# Substitutions in a minibinder against a Youngiibacter protein

The target is a putative Se/S carrier protein-like domain-containing protein from Youngiibacter.

Target sequence: MEIYLITFKNTQDAMKAEAEYKSENVIFSVYPTPPMILGSCGLSLRLTDEEYFKKGKRLLEKISYKAVYRFTVNGIMKVEHENTL

Starting binder: SPIIEALMENVRGAPPEDIHERILSLVYMMYKMGIPFTEERSREVMRIAERKGPRSAAKQRFLVEAMERLPGVSPEALRAARERLRELEAAQ

Co-folded model of the target and the binder:
């Protein structure tokens, strides 16, 4: 199963995104940003591919995030670029 | 907790420009998980912030406010963080 990590430039943005995704009943977890893609903020939102495409992707428009990464057995791929509200 | 240990490693390895934000991430996650800040952990975090982090009153104030809301934060660590904040505010 593939996973998606939504990353942030600061902890405040991560907290706001957590609140937004929780309010929309998205199934996710707050997860430590892996060193390979780590910037300033150590927190990411982790979603399954199913939940990302069901709800998570559309909600990106409602939050400020740095990038979204897809993790597969074959590697890590940036699939969305920075958005600030 | 493997999650908290990963966040501590992110803090230990942080360059100066990122250290404050990495600490805030750790503190928030400990609060969210209900994991108390042990005296030992508090001392390590504050030592790192003192020696490596940016010397910004605004960032220190945010750190102090976060520590005040955490259960189990060492009173000594909180007092040191508050003293550091006062020093930074006086220098501005």
């Amino acid at each position: 199963m593939e996973i998606y990590l939504i990353t942030f430039k600061n902890t405040q943005d991560a907290m706001k995104a957590e609140a937004e995704y929780k309010s929309e009943n998205v199934i996710f977890s707050v997860y430590p940003t892996p060193p390979m893609i780590l910037g300033s903020c150590g927190l990411s939102l982790r979603l399954t591919d199913e939940e990302y495409f069901k709800k998570g992707k559309r909600l990106l428009e409602k939050i400020s995030y740095k990038a979204v990464y897809r993790f597969t057995v074959n590697g890590i791929m940036k699939v969305e670029h920075e958005n600030t509200l | 907790s493997p999650i908290i240990e990963a966040l501590m490693e992110n803090v230990r390895g942080a360059p100066p420009e990122d250290i404050h934000e990495r600490i805030l991430s750790l503190v928030y996650m400990m609060y969210k998980m209900g994991i108390p800040f042990t005296e030992e952990r508090s001392r390590e975090v504050m030592r790192i912030a003192e020696r490596k982090g940016p010397r910004s009153a605004a960032k220190q104030r945010f750190l102090v406010e976060a520590m005040e809301r955490l259960p189990g934060v060492s009173p000594e660590a909180l007092r040191a963080a508050r003293e550091r904040l006062r020093e930074l505010e006086a220098a501005q």

All structures and binding outcomes here are computed predictions, not laboratory measurements.

## N10L, P15S and R22L

The binder's N10, in helix 1, and R22, in helix 2, both touch L38 in a target loop, and R22 hydrogen-bonds to the backbone of target G39. The binder's loop residue P15 has no lasting contact. Which binds more strongly, this mutant or the starting design?

The mutant is predicted to be stronger and becomes the running best. Both new leucines rest against target L38, and L10 also reaches target P35, while S15 stays clear. The G39 bond is gone, but the binder's S25 gains a backbone hydrogen bond to target T11. Nonpolar side chains probably suit this leucine and proline patch, though no single substitution can take the credit.

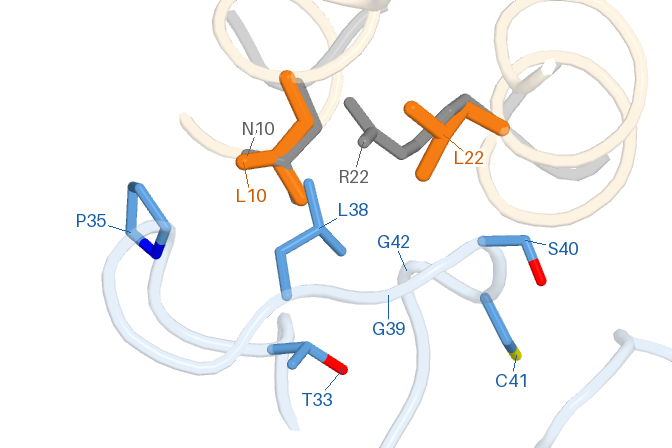
R22L and N10L near target P35, L38 and G39, with old side chains in gray, new ones in orange and target residues in blue. Only one of the repeated predictions is pictured each time, with dashes for its possible hydrogen bonds; the text counts only contacts that most of the models share.

## L7A, D18N and L70M

In the binder, L7 of helix 1 lies against target P32, G42 and L43, D18 of helix 2 touches target S40, and the loop residue L70 touches target M15. Is this mutant a poorer binder than the running best?

Yes, it is predicted to be poorer. A7 only grazes target P32 and M70 loses its partner, although N18 hydrogen-bonds to the backbone of target G39. The lost nonpolar contact is the likely cost, since alanine is too short to fill leucine's space.

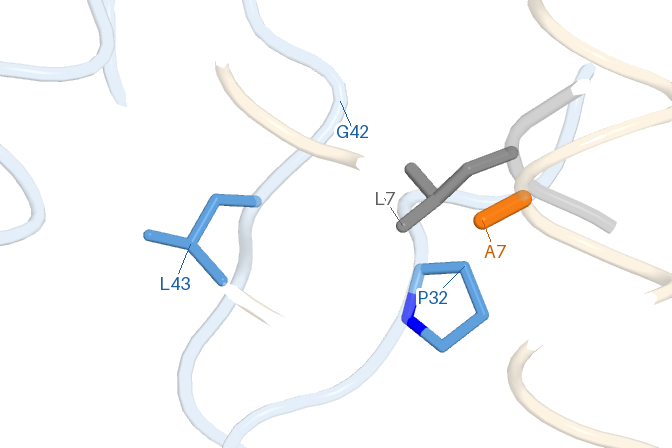
L7A beside target P32, G42 and L43.

## D18N, S42A and F62R

The binder's D18 touches target S40, while its S42 in helix 3 and F62 in helix 4 make no regular contact. Is this mutant an upgrade?

Yes, a predicted upgrade, and it becomes the running best. N18 keeps the S40 contact and hydrogen-bonds to the backbone of target G39, while A42 and R62 stay off the target. An amide can donate a hydrogen bond where a carboxylate cannot, which may help, though the other substitutions could act indirectly. The result also suggests that L7A or L70M caused the previous loss.

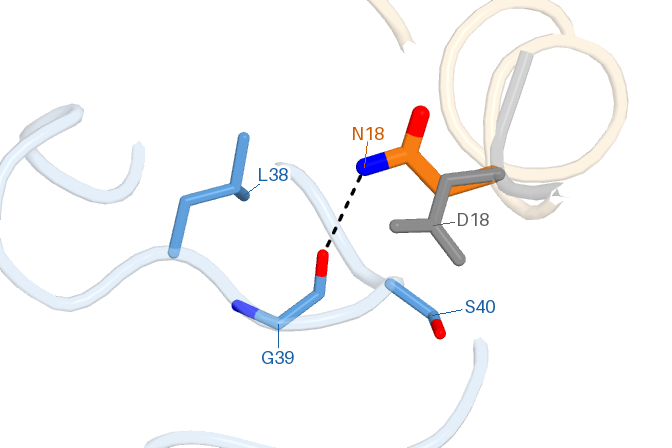
D18N beside target L38, G39 and S40.

## V27I and P54M

Neither the binder's V27, in helix 2, nor its loop residue P54 has a consistent partner on the target. Say we make both substitutions: gain, loss or no real change in binding?

A gain is predicted, and this mutant becomes the running best. I27 and M54 have no consistent partner either, so the contacts do not explain it. The G39 bond of the binder's N18 no longer shows in this model, so it may be marginal.

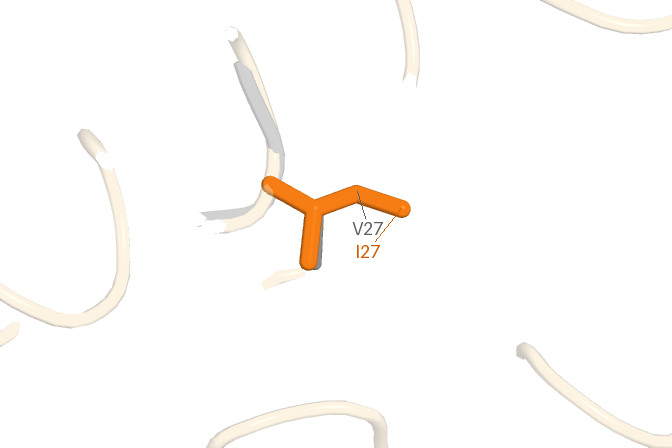
V27I, with no target residue near enough to be drawn.

## N18H, E21N and L24H

All three sit in the binder's helix 2. N18 touches target S40, and L24 grazes target T11. E21 lies against target N10 and S40 and hydrogen-bonds to both the side chain and backbone of T11. How does the mutant rank against the running best?

The running best is predicted to bind more strongly. H18 bonds to the backbone of target G39 and H24 rests against T11, but N21 leaves S40 and holds T11 only through its own backbone. Asparagine is probably too short to replace glutamate's side-chain bonds.

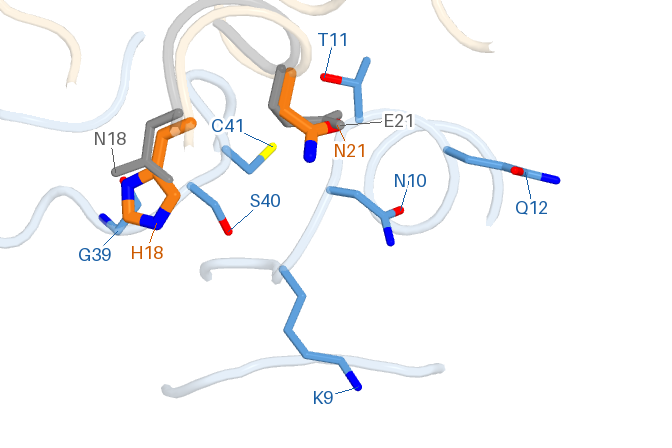
E21N and N18H near target N10, T11, G39 and S40.

## A6I, E21K and L22Q

The binder's A6, in helix 1, touches target P32, its E21 bonds to target T11, and its L22 meets target L38. Does this mutant bind more poorly than the running best?

Yes, far more poorly in the prediction. I6 keeps P32, but K21 trades the side-chain bonds to T11 for one to the backbone of target K9. Q22 leaves L38 to bond with the backbone of target S40 and G42. The binder's L7 also loses target L43, and its L10 loses L38. The new hydrogen bonds apparently cannot make up for these losses.

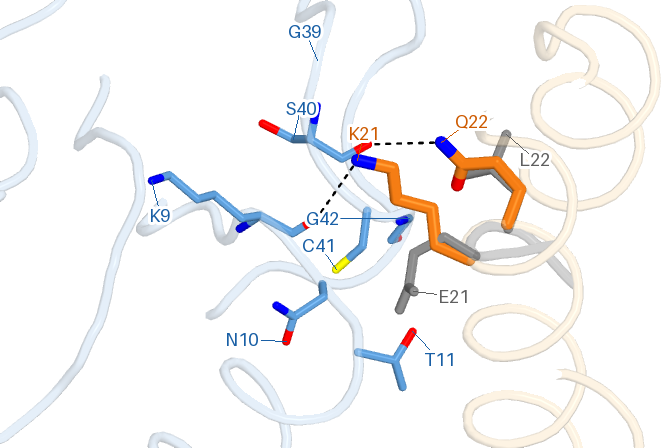
E21K and L22Q near target K9, T11, S40 and G42.

## A6E, L22I and S25P

The binder's A6 touches target P32, and its L22 touches target L38. Its S25, in helix 2, sits against target G42 and L43 and hydrogen-bonds to T11 and the G42 backbone. Is this an upgrade?

No, a large downgrade is predicted. E6 and I22 keep their partners, but P25 makes none of serine's hydrogen bonds, and the binder's L7 loses G42 and L43. Proline is the likeliest cause: it lacks both a hydroxyl and a backbone NH, and it tends to distort helices.

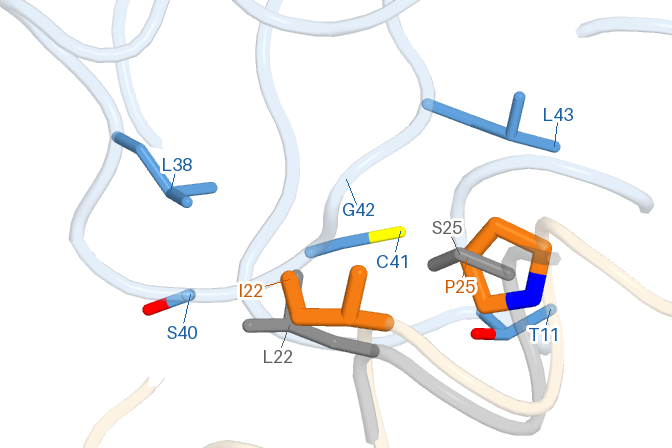
S25P and L22I near target T11, L38, G42 and L43.

## I3L, A6R and L22I

The binder's I3 and A6, both in helix 1, touch target P32, and its L22 touches target L38. Would these substitutions bring a gain, a loss or no real change?

No real change is predicted, so the running best stays. L3 and R6 keep P32 and add target Y31, R6 through a hydrogen bond. I22 only brushes target L38, S40 and G42. Small gains and losses may cancel. Isoleucine seems tolerable at 22, which points to S25P or A6E in the previous mutant.

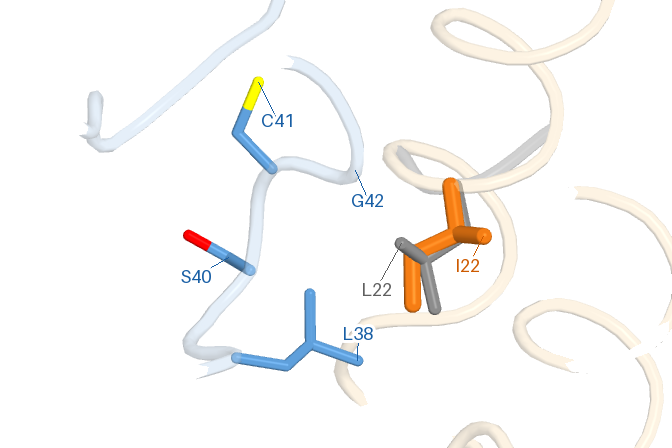
L22I beside target L38, S40, C41 and G42.

## N18F, L22W and L24Q

Along the binder's helix 2, N18 touches target S40, L22 meets target L38, and L24 grazes target T11. Which binds more strongly, the mutant or the running best?

The running best does, by a wide predicted margin. F18 moves to target G39, and Q24 rests against T11. W22 reaches target T33, C41 and G42 and bonds to the S40 backbone, but leaves L38. The binder's L10 loses L38 too, and its L7 loses target L43. The bulky rings may disturb the fit around this loop.

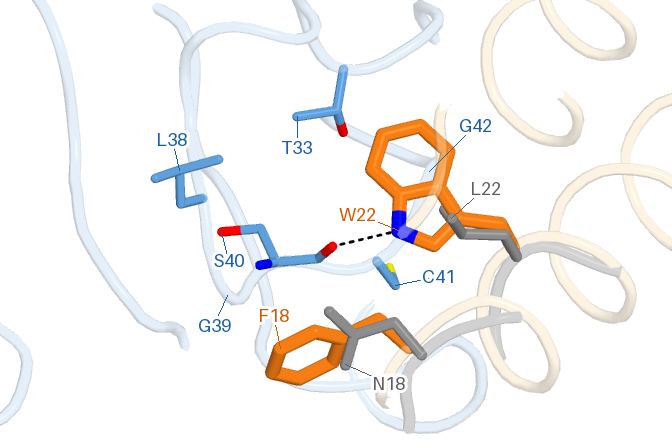
L22W and N18F near target T33, L38, G39 and S40.

## A6V, E21R and L22A

In the running best, A6 touches target P32, E21 bonds to target T11, and L22 lies against target L38. Is the mutant a poorer binder?

Yes, it is predicted to be much poorer. Its placement on the target is too uncertain for contacts to be read. Plausibly, arginine cannot accept glutamate's hydrogen bonds and alanine offers L38 too little surface.

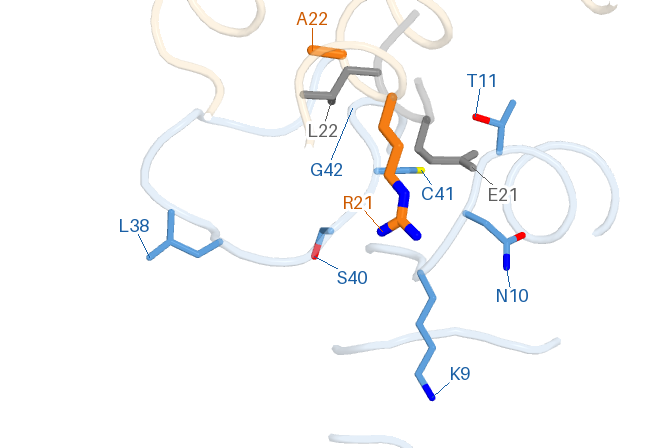
E21R and L22A near target N10, T11, L38 and S40.

## A6I, L22G and L70F

The binder's A6, L22 and L70 touch target P32, L38 and M15, respectively. Do these substitutions make an upgrade?

No, they make a steep predicted downgrade. I6 and F70 keep their partners, but G22 has none, and the binder's L7 and L10 lose target L43 and L38, respectively. Glycine removes the side chain and tends to loosen helices, making it the main suspect, though A6I has now appeared in two weak mutants.

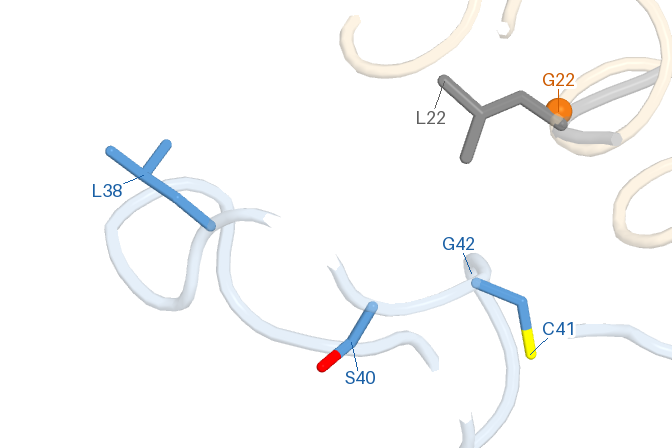
L22G beside target L38, S40, C41 and G42.

## E21T, L22W and Y28V

The binder's E21 bonds to target T11, and its L22 meets target L38. Further along helix 2, Y28 lies against target M15, E18 and L43 and hydrogen-bonds to that glutamate. Say we change all three: gain, loss or no real change?

A heavy loss is predicted, and the model finds no reliable binding position. Threonine probably lacks glutamate's reach, tryptophan may crowd the target loop, and valine has neither tyrosine's ring nor its hydroxyl. Their effects cannot be separated.

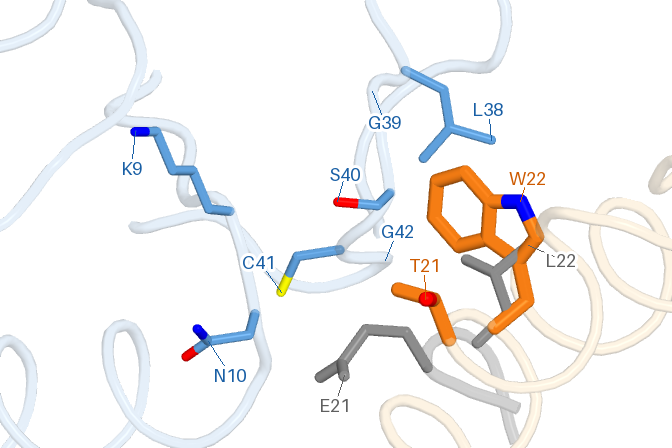
E21T and L22W near target N10, L38 and S40, with the mutant overlaid on the running best's pose.

## L10I, E21D and L24E

The binder's L10 touches target P35 and L38, its E21 bonds to target T11, and its L24 grazes T11. Rank this mutant against the running best: which is stronger?

The running best is predicted to be far stronger. I10 loses P35, E24 rests against T11, and D21 holds T11 only through its own backbone. The binder's A6, L7 and L22 lose target P32, L43 and L38, respectively. Aspartate keeps glutamate's charge but is shorter, so reach seems to matter at position 21.

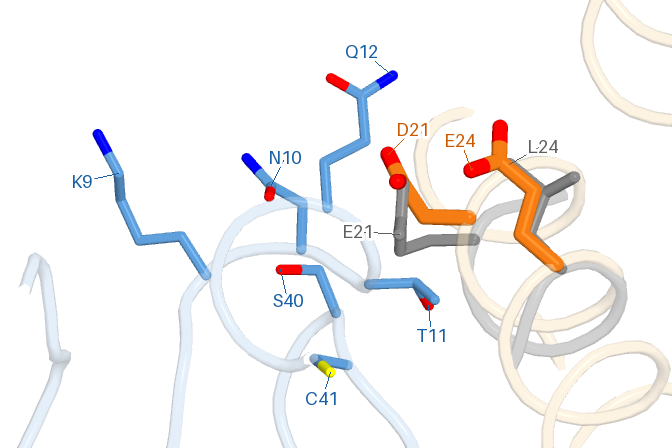
E21D and L24E near target N10, T11 and S40.

## L22H and S25G

The binder's L22 meets target L38, and its S25 hydrogen-bonds to target T11 and G42. Is this mutant poorer than the running best?

Yes, its predicted binding is far weaker. H22 turns to target C41, and G25 only skims target T11 and L43, with no hydrogen bonds. The binder's L7 also loses G42 and L43. Like proline, glycine lacks the hydroxyl that probably helps seat helix 2.

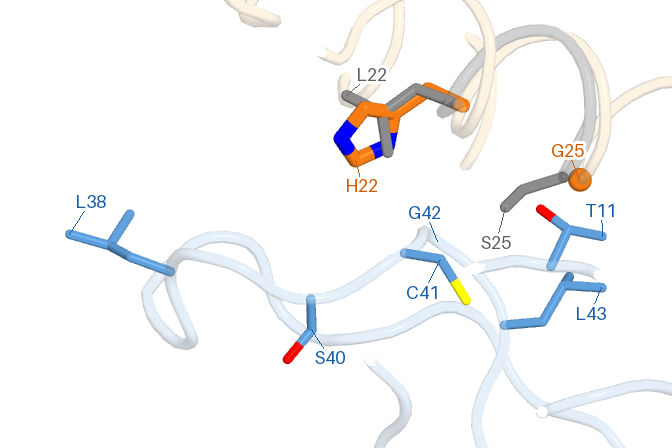
S25G and L22H near target T11, L38, C41 and G42.

## I3R, L7S and Y28N

The binder's I3 and L7 touch target P32, with L7 also reaching G42 and L43. Its Y28 spans target M15, E18 and L43. Is this mutant an upgrade?

No, a severe downgrade is predicted, with no trustworthy placement on the target. Each substitution puts a polar side chain where a nonpolar or aromatic one sat, probably stripping away much of the cover for P32 and L43.

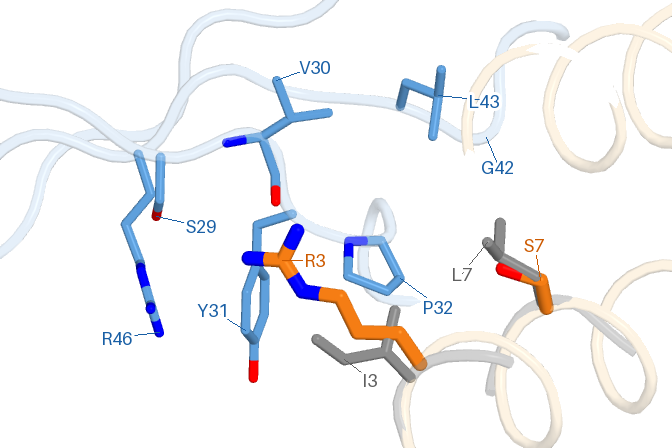
L7S and I3R near target P32, G42 and L43, with the mutant overlaid on the running best's pose.

## L22N, L24K and M67L

The binder's L22 touches target L38 and its L24 grazes target T11, while its M67, in helix 4, has no stable contact. Should we expect a gain, a loss or no real change?

A large loss is predicted. N22 only brushes target C41 and G42, K24 still grazes T11, and L67 stays clear. The binder's A6 loses target P32, and its L7 loses G42 and L43. A polar residue at 22 may again let helix 1 slip.

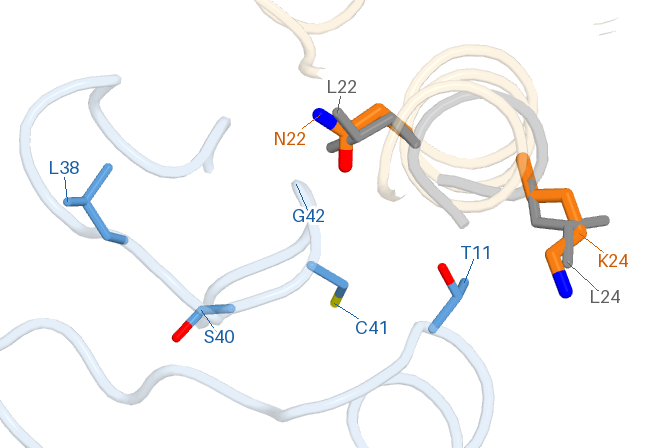
L22N and L24K near target T11, L38, C41 and G42.

## What this target wants from a binder

The best design overall is the V27I and P54M mutant, which also carries N10L, P15S, R22L, D18N, S42A and F62R. Its interface is modelled with confidence, and it is predicted to bind far better than the start.

Final binder: SPIIEALMELVRGASPENIHELILSLIYMMYKMGIPFTEERAREVMRIAERKGMRSAAKQRRLVEAMERLPGVSPEALRAARERLRELEAAQ

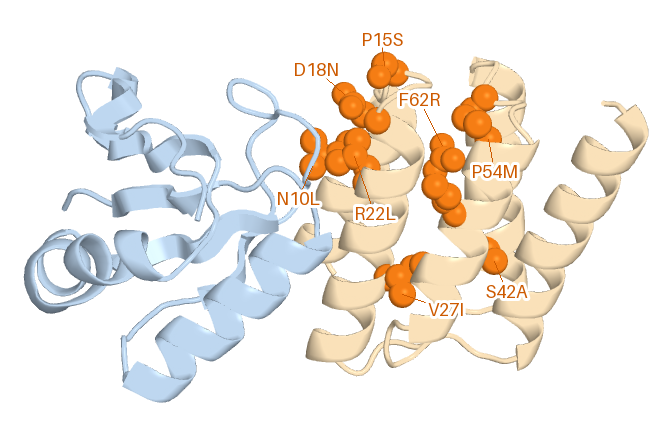
The final complex, with the target in pale blue, the binder in pale orange and side chains that differ from the start as orange spheres.

Because substitutions came in groups, the lessons for individual positions are inferences.

The predictions favor nonpolar side chains over the target's nonpolar surface. That means leucine at binder position 7 against target P32, G42 and L43, and leucines at 10 and 22 against target L38. The binder's M29 adds contact with target V30 and L43, and its L70 with target M15. Positions 3 and 6, beside target P32, appear more forgiving.

They also favor precisely placed polar groups in helix 2: glutamate at 21 and serine at 25 for target T11, and tyrosine at 28 for target E18 and its nonpolar neighbors. Asparagine suits position 18 beside target S40. The binder's K32 forms a salt bridge with target E18, despite the like charge of target K22 nearby, but is never varied.

The predictions argue against shrinking binder positions 7 or 28, shortening or reversing the charge of 21, and putting proline or glycine at 25. At 22, they disfavor tiny, polar or bulky aromatic residues, and only isoleucine appears to stand in for leucine. Polar residues at 24 occur only in weaker mutants, always alongside other suspects. Throughout, new contacts are predicted to be a poor trade when they cost the hold on target T11, L38 or L43.